Researcher: The surface this nanobody covers is a group of helices and neighbouring loops on a bacterial corrinoid adenosyltransferase, with charged and hydrophobic side chains close together.

The target sequence is: MAKKLRISKVYTKFGDKGKTMLVGGETVLKSSEKVASYGDIDELNSVIGLSMTGGISKDVKKILSLIQNDLFIIGADLASNKETKVPRIKKARISWQEKNIDKYNSKVGPLEEFILPSGSFTGSCLHLARTVCRRAERKIVKLDQEEWVNPNVMIYINRLSDLLFVLARDQNKLSNEGEIFVNFKND

The starting nanobody is: QVQLVESGGGPVEAGGSLRLSCAASGRTYGYHAYAWFRQAPGKEREFLSVLMSYDIVRSIADSVKGRFTMSRDPAKITVYLQMNGLKPEDTAVYYCAAAEDASPLAVRLPEQYSDWGQGTQVTVSS

Modelled complex:
């Protein structure tokens, strides 16, 4: 009777890092914009979490926690095809953002000059979150040129960088940190 | 891409006023700065004004400060340039421009703007 052969190996290290792209090289390129997009959203969410470890007002902490939940939904939305049944970010969340932008912009007042992205720990982290949000948006816009992206994601992320900006200003004012205006004079 | 269409130019007497409009259509999301530039014959494009960050940040060139005001409609689909106290040296083609990603350090540079209108002629007679 022939002895049953034991199969002891299911892959080789030869193809491990570079060769996971062997068959799906072009597929990995298409999925790389999707992976980059929700990866940048995950980074943004982490920076928002970091900002809440500093001195922060109760109201803004609540707003940021709701944004963190929205970003988790957006990550899943981006990782999914149009037909996949997953939670999707809805228009109401965009309206919620716009109301908060208007509220806090009224509270801090408009700017007539550019400011440096600095201040308290929380204010500075929110400025960092703003710039990370802008980078995520660029990736998502590029993805939308190749694949379906939920339009609510596009609009939400666009508004979010502006919300993070005005919240950074609010937290800096609450911490008595002044805003430093850009000096364009080279004297 | 966003499509930008300027209107409201034309002839005007020195000391007069004009209000330029820039209608945005197409893909309007993903844009963070809207600006006005002008170009007189034989000159480089000159930065006039920008709105950034959901209109939270506003900037205007010193050469037109106090005379020109940039604004946006509440629905954020039309950008305006109110021009008062017009002078013959304001004669130029006026352009609306949009940038997907614009830095405060570079926002005054035409090269930072990816999308441009066709321009509208303003002619100021003495």
């Amino acid at each position: 009777m022939a002895k049953k052969l034991r199969i002891s190996k299911v892959y080789t290290k030869f193809g491990d890092k570079g060769k996971t792209m062997l068959v799906g090289g072009e597929t990995v390129l298409k999925s790389s914009e999707k992976v980059a997009s929700y990866g940048d959203i995950d980074e943004l969410n982490s920076v928002i979490g970091l900002s809440m470890t500093g001195g922060i007002s109760k109201d803004v902490k609540k707003i940021l926690s709701l944004i963190q939940n929205d970003l988790f939904i957006i990550g899943a939305d981006l990782a999914s095809n149009k037909e996949t049944k997953v939670p999707r970010i809805k228009k109401a969340r965009i309206s919620w953002q716009e109301k908060n932008i208007d509220k806090y912009n009224s509270k801090v007042g408009p700017l007539e000059e550019f400011i440096l992205p600095s201040g308290s720990f929380t204010g500075s982290c929110l400025h960092l979150a703003r710039t990370v949000c802008r980078r995520a948006e660029r990736k998502i816009v590029k993805l939308d040129q190749e694949e379906w992206v939920n339009p609510n994601v596009m609009i939400y992320i666009n508004r979010l960088s502006d919300l993070l900006f005005v919240l950074a200003r609010d937290q800096n004012k609450l911490s008595n940190e002044g805003e430093i205006f850009v000096n364009f004079k080279n004297d | 891409q966003v499509q930008l269409v300027e209107s409201g130019g034309g002839p005007v007497e020195a000391g007069g006023s004009l209000r330029l409009s820039c209608a945005a259509s197409g893909r309007t999301y993903g844009y963070h700065a809207y600006a006005w530039f002008r170009q007189a014959p034989g000159k480089e494009r000159e930065f006039l004004s920008v709105l950034m960050s959901y209109d939270i940040v506003r900037s205007i060139a010193d050469s037109v400060k106090g005379r020109f005001t940039m604004s946006r409609d509440p629905a954020k689909i039309t950008v305006y340039l109110q021009m008062n106290g017009l002078k013959p040296e304001d004669t130029a083609v006026y352009y609306c421009a949009a940038a997907e990603d614009a830095s405060p350090l570079a926002v005054r540079l035409p090269e930072q703007y990816s999308d441009w209108g066709q321009g509208t002629q303003v002619t100021v007679s003495s």

Numbering runs sequentially along each chain, without an antibody scheme. What kind of evidence do we have?

Modeller: Every structure and outcome here is a computed view of the interface, and none is a laboratory measurement. Each mutant is compared with the reference, the best design so far.

Researcher: Take Y29->R with H32->N in the binder's CDR1. Y29 hydrogen-bonds to target D144 and rests on M154, while H32 nestles against target R134, E137 and N158, hydrogen-bonding to each. What happens?

Modeller: The pair is predicted to weaken binding. The mutant has no reliable placement, so its contacts cannot be read. Losing both rings may remove packing and hydrogen bonds together, but their effects cannot be separated.

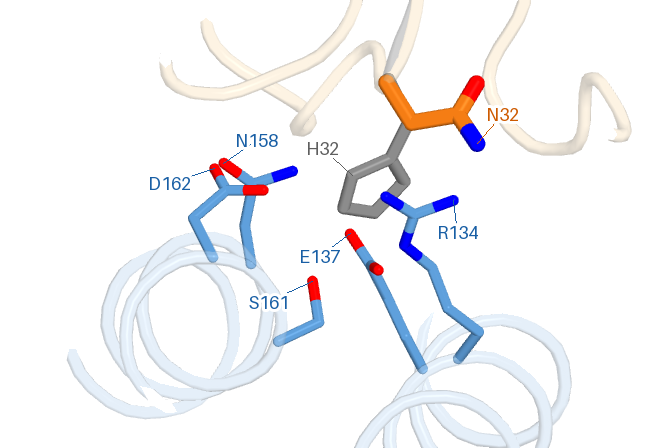
H32->N, with the mutant laid onto the earlier pose near target R134, E137 and N158; close-ups show the old side chain gray, the new one orange and target residues blue. Dashes in these pictures mark polar contacts in a single prediction; a bond that most other predictions lack is treated as absent in the text.

Researcher: What about G30->E in CDR1 with D101->Y in CDR3? G30 only grazes target E137 and N158, and binder D101 lies against target R138 in a salt bridge.

Modeller: The predicted effect is negative, again without a trustworthy pose. A glutamate near target E137 could be repelled, and tyrosine is bulky for an aspartate's place. Both are guesses.

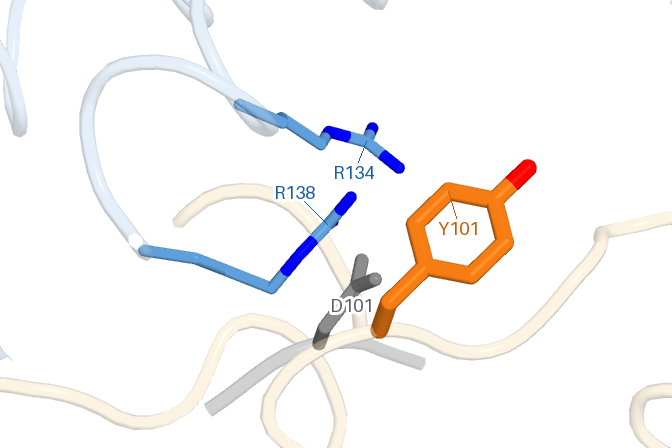
D101->Y beside target R134 and R138.

Researcher: Consider S53->H in CDR2 with E100->Q in CDR3. S53 sits against target F165, and E100 just brushes V141.

Modeller: Predicted binding is essentially unchanged, so the reference stays. H53 still meets F165, and Q100 makes a backbone hydrogen bond to target R134. Binder R27 also pairs with target D144, and binder L105 reaches F184, yet these additions bring no net gain.

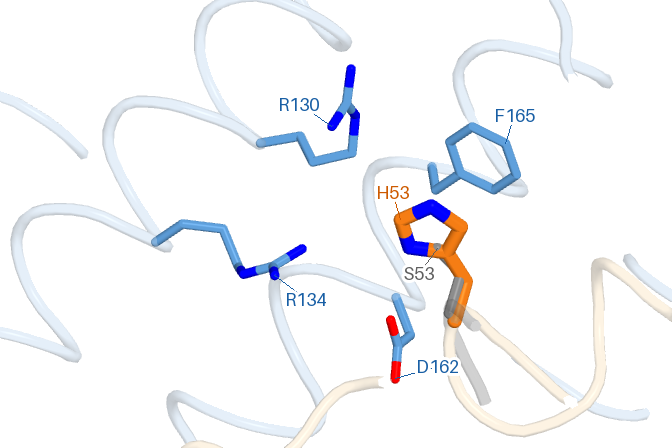
S53->H among target R130, R134, D162 and F165.

Researcher: And S53->G with R58->K, both in CDR2? The serine contacts target F165, and R58 bonds backbone to backbone with target L111.

Modeller: This is computed to be favorable and becomes the reference. G53 only skims target D162, and K58 keeps the backbone bond. Nearby, binder Y54 now reaches target E98, and I56 settles against D162 and V166. Glycine may let the loop seat more closely, though neither replacement is tested alone.

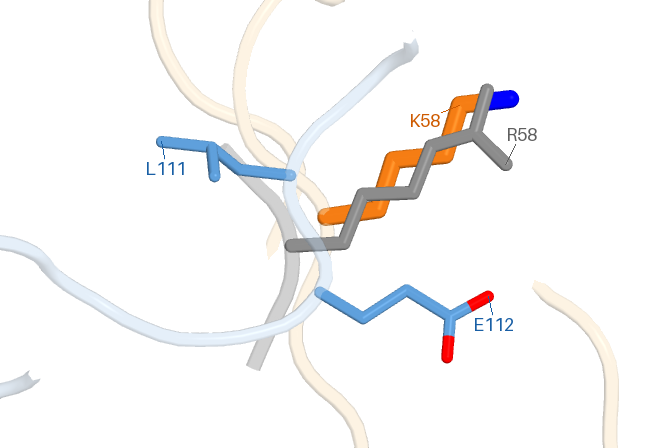
R58->K next to target L111 and E112.

Researcher: How does L105->P fare? This CDR3 leucine has only glancing contact with target V182 and F184.

Modeller: It is predicted to improve binding, and the proline is carried forward. P105 has no lasting contact with the target, while binder Y29 gains a backbone hydrogen bond to target N158. Proline may steady CDR3, but the local contacts do not explain the gain.

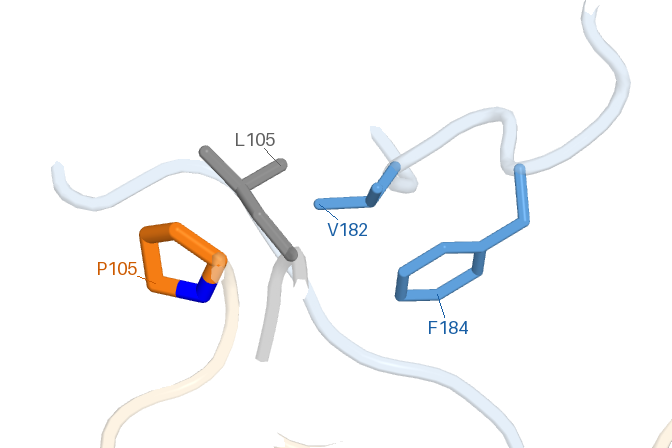
L105->P near target V182 and F184.

Researcher: Suppose we combine G30->I and Y54->R. G30 is at the fringe of target E137 and N158. Y54 lies against target E98, I101, R159 and D162, with a backbone hydrogen bond to D162.

Modeller: The predicted effect is positive, and both enter the reference. I30 adds hydrophobic contact with target V141. R54 keeps the backbone bond, still lies along target E98 and I101, and forms salt bridges with E98 and D102. Those acids plausibly offset the nearby positive charge of target R159. Either replacement could contribute.

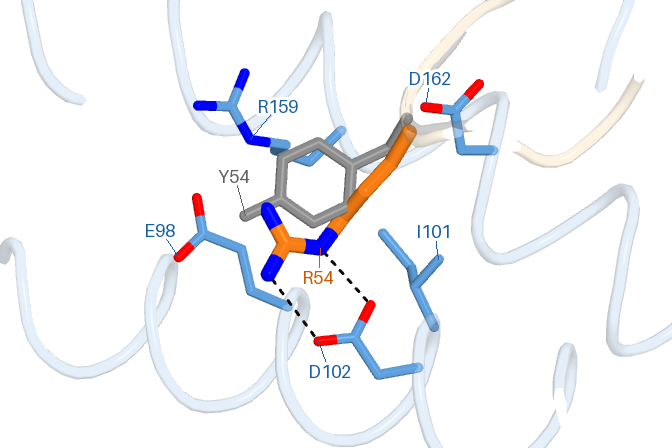
Y54->R among target E98, I101, D102, R159 and D162.

Researcher: What of G53->N with D55->S in CDR2? G53 lightly touches target D162, and D55 has a backbone hydrogen bond to target N105.

Modeller: Together they are predicted to impair binding severely. N53 hydrogen-bonds to target R134, but S55 has no persistent partner. Binder R54 shifts from target E98 and I101 toward R159 and D162, and binder Y31 loses its backbone bond to N158. The loop appears to be displaced, at a cost that the new hydrogen bond does not repay.

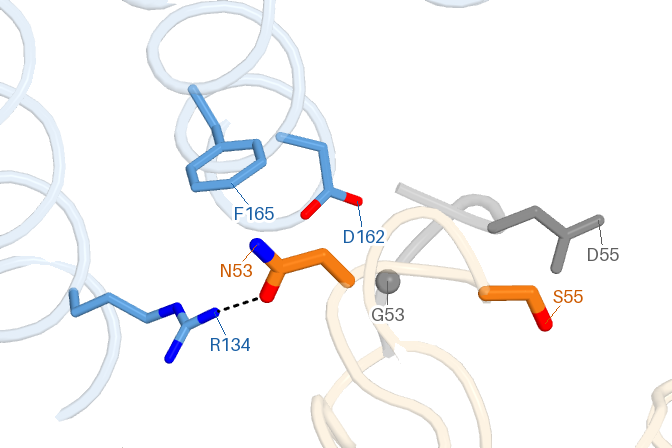
G53->N and D55->S, with target R134, D162 and F165.

Researcher: Then there is I30->F with D55->P. I30 rests on target V141, and D55 makes that backbone bond to target N105.

Modeller: This mutant is computed to be strongly unfavorable, and its position on the target is uncertain. Phenylalanine might crowd the site, while proline, which restricts the backbone and lacks an amide hydrogen, might distort CDR2.

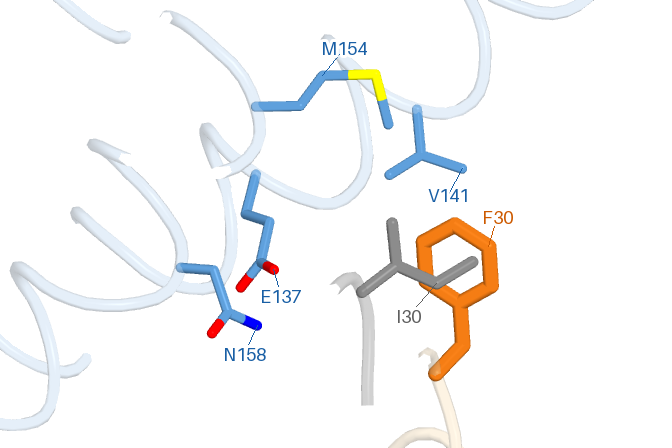
I30->F near target E137, V141, M154 and N158.

Researcher: What does H32->R do by itself? The histidine fits against target R134, E137 and N158 and hydrogen-bonds to each.

Modeller: It is predicted to weaken binding. R32 reaches target D162 for a salt bridge and hydrogen-bonds to S161 and the backbone of N158. However, it brings positive charge close to R134 and gives up the ring's packing, and binder Y31 loses its bond to N158. This mixed-charge site seems to suit a compact, largely neutral ring.

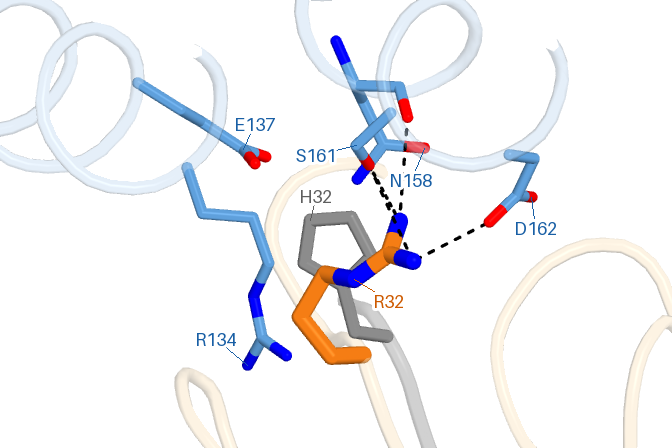
H32->R among target R134, E137, N158, S161 and D162.

Researcher: How about I30->M with G53->K? The isoleucine contacts target V141, and the glycine grazes D162.

Modeller: The predicted effect is strongly negative. M30 still meets V141, and K53 hydrogen-bonds to target N158. But binder Y31 loses its backbone bond to N158, H32 no longer presses against that residue, and R54 loses its backbone bond to D162. The lysine may intrude on its neighbours, although methionine cannot be cleared.

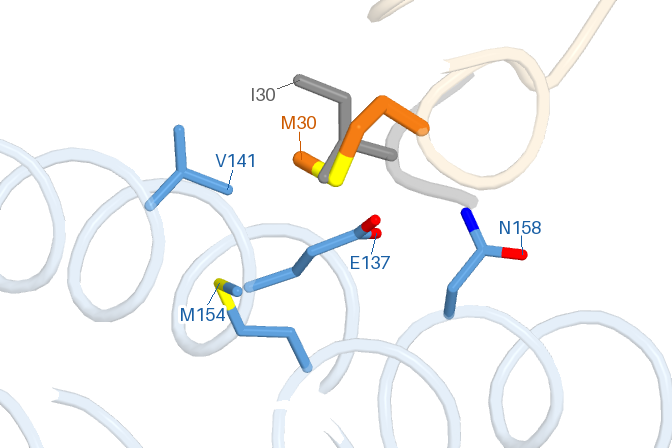
I30->M near target E137, V141, M154 and N158.

Researcher: Take K58->M. In the reference, this CDR2 lysine bonds backbone to backbone with target L111 and E113.

Modeller: The replacement is predicted to strengthen binding and joins the reference. M58 makes the same backbone bonds, so the contacts offer no explanation. Arginine, lysine and methionine all support backbone pairing here, and an uncharged chain may simply suit the surroundings better.

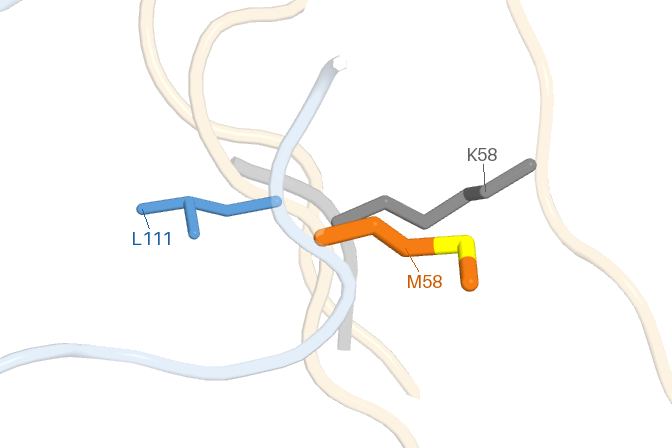
K58->M beside target L111.

Researcher: And D55->W alone? The aspartate's contact is its backbone hydrogen bond to target N105.

Modeller: That is computed to be unfavorable. W55 preserves the bond, and binder I56 gains a backbone bond with target L111, so lost contacts are not the evident cause. Aspartate may help shape the loop, which would also fit the serine and proline mutants.

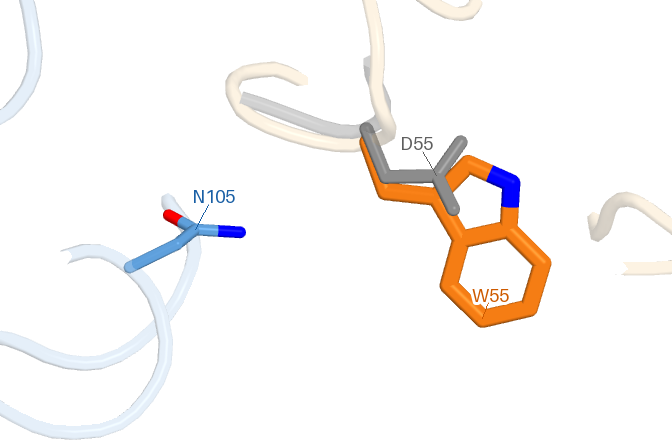
D55->W beside target N105.

Researcher: What happens with H32->K, replacing the ring that lies against and hydrogen-bonds to target R134, E137 and N158?

Modeller: Lysine is predicted to impair binding. It forms salt bridges with target E137 and D162 and hydrogen-bonds to S161 and the N158 backbone, but it also presses against the like-charged R134. As with arginine, new salt bridges apparently cannot replace the histidine's fit.

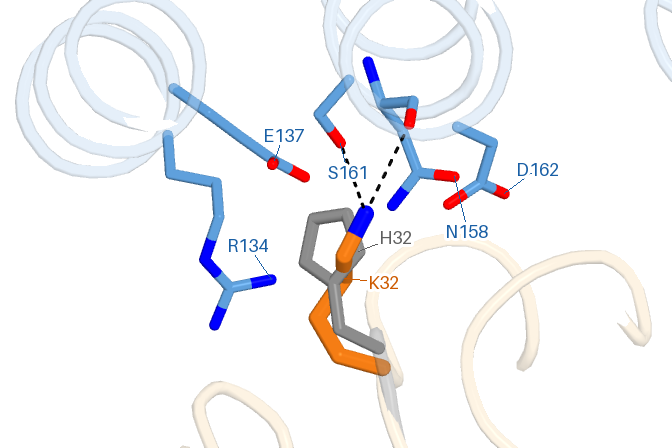
H32->K among target R134, E137, N158, S161 and D162.

Researcher: Consider R54->L. The arginine runs along target E98 and I101, forms salt bridges with E98 and D102, sits near R159 and has a backbone bond to D162.

Modeller: Here the predicted effect is negative. L54 touches target I101 and R159 and retains the backbone bond, but the salt bridges are gone. Since this replacement stands alone, it suggests that reaching the acids is worth more than relieving the repulsion from R159.

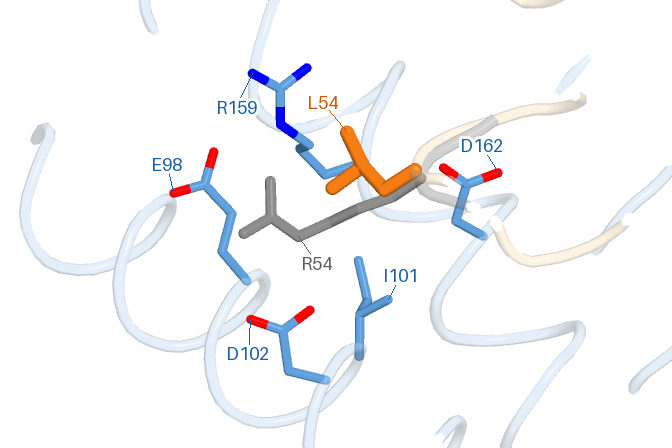
R54->L among target E98, I101, D102, R159 and D162.

Researcher: What about G53->K with D101->E? G53 skims target D162, and binder D101 now forms salt bridges with both target R134 and R138.

Modeller: The pair is predicted to weaken binding greatly. E101 keeps those salt bridges. K53 lies against target D162 and F165, close to the positive R130, while binder R54 and D55 lose their backbone bonds to D162 and N105. Both mutants carrying K53 disturb CDR2, which points toward the lysine without isolating it.

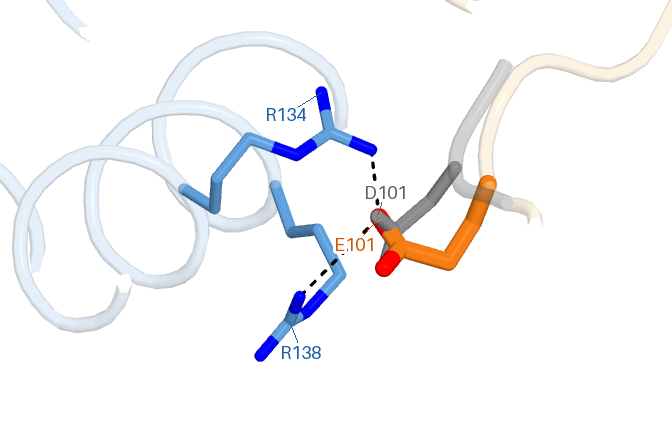
D101->E beside target R134 and R138.

Researcher: And D101->N, which removes the charge that pairs with target R134 and R138?

Modeller: The predicted effect is about neutral, and the reference stays. Binder N101 rests against R138 without salt bridges, and binder A102 gains a backbone hydrogen bond to R134. The charge seems dispensable when a similarly sized polar group takes over, perhaps because the new bond compensates.

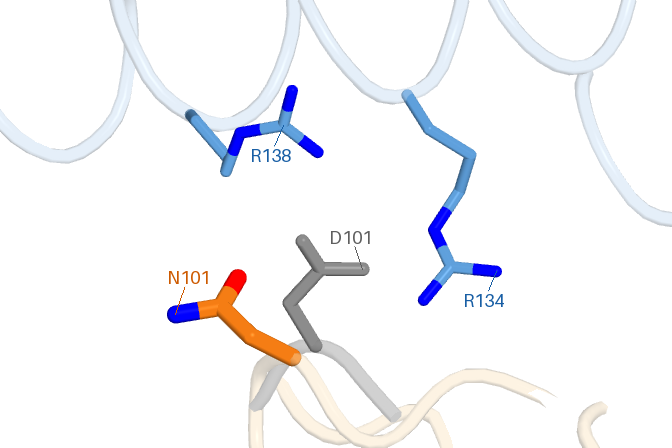
D101->N beside target R134 and R138.

Researcher: Which design comes out best overall?

Modeller: The one carrying G30->I, S53->G, Y54->R, R58->M and L105->P. Its modelled interface is confident, and it is predicted to bind far better than the start.

Its sequence is: QVQLVESGGGPVEAGGSLRLSCAASGRTYIYHAYAWFRQAPGKEREFLSVLMGRDIVMSIADSVKGRFTMSRDPAKITVYLQMNGLKPEDTAVYYCAAAEDASPPAVRLPEQYSDWGQGTQVTVSS

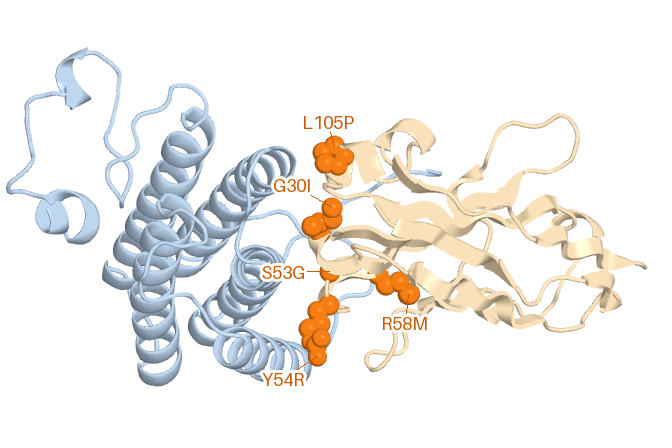
The final complex, with the target pale blue, the binder pale orange and side chains that differ from the start as orange spheres.

Researcher: So what does this target want from a binder?

Modeller: The predictions favor hydrophobic cover for target F114, supplied by binder V50, M52, V57, P104 and V107, and for F165, supplied by I56 and V57. Binder M58 pairs with the backbone of target L111 and E113, and does better than lysine. In CDR1, I30 covers target V141 and Y29 lies on M154 and I155. These positions, apart from 58, lack tests in isolation.

The clearest polar preferences are histidine at binder position 32, against target R134, E137 and N158, and arginine at 54, reaching E98 and D102. Binder position 101 accepts aspartate or asparagine. Aspartate at 55 and proline at 105 are favored, possibly for loop shape. Glycine at 53 belongs to the best design, though histidine is tolerated in an earlier pair.

The predictions argue against long positive side chains at 32, leucine at 54 and tryptophan at 55, and, less directly, against lysine or asparagine at 53. They also warn against adding a salt bridge or hydrogen bond at the expense of the packing and backbone bonds around it.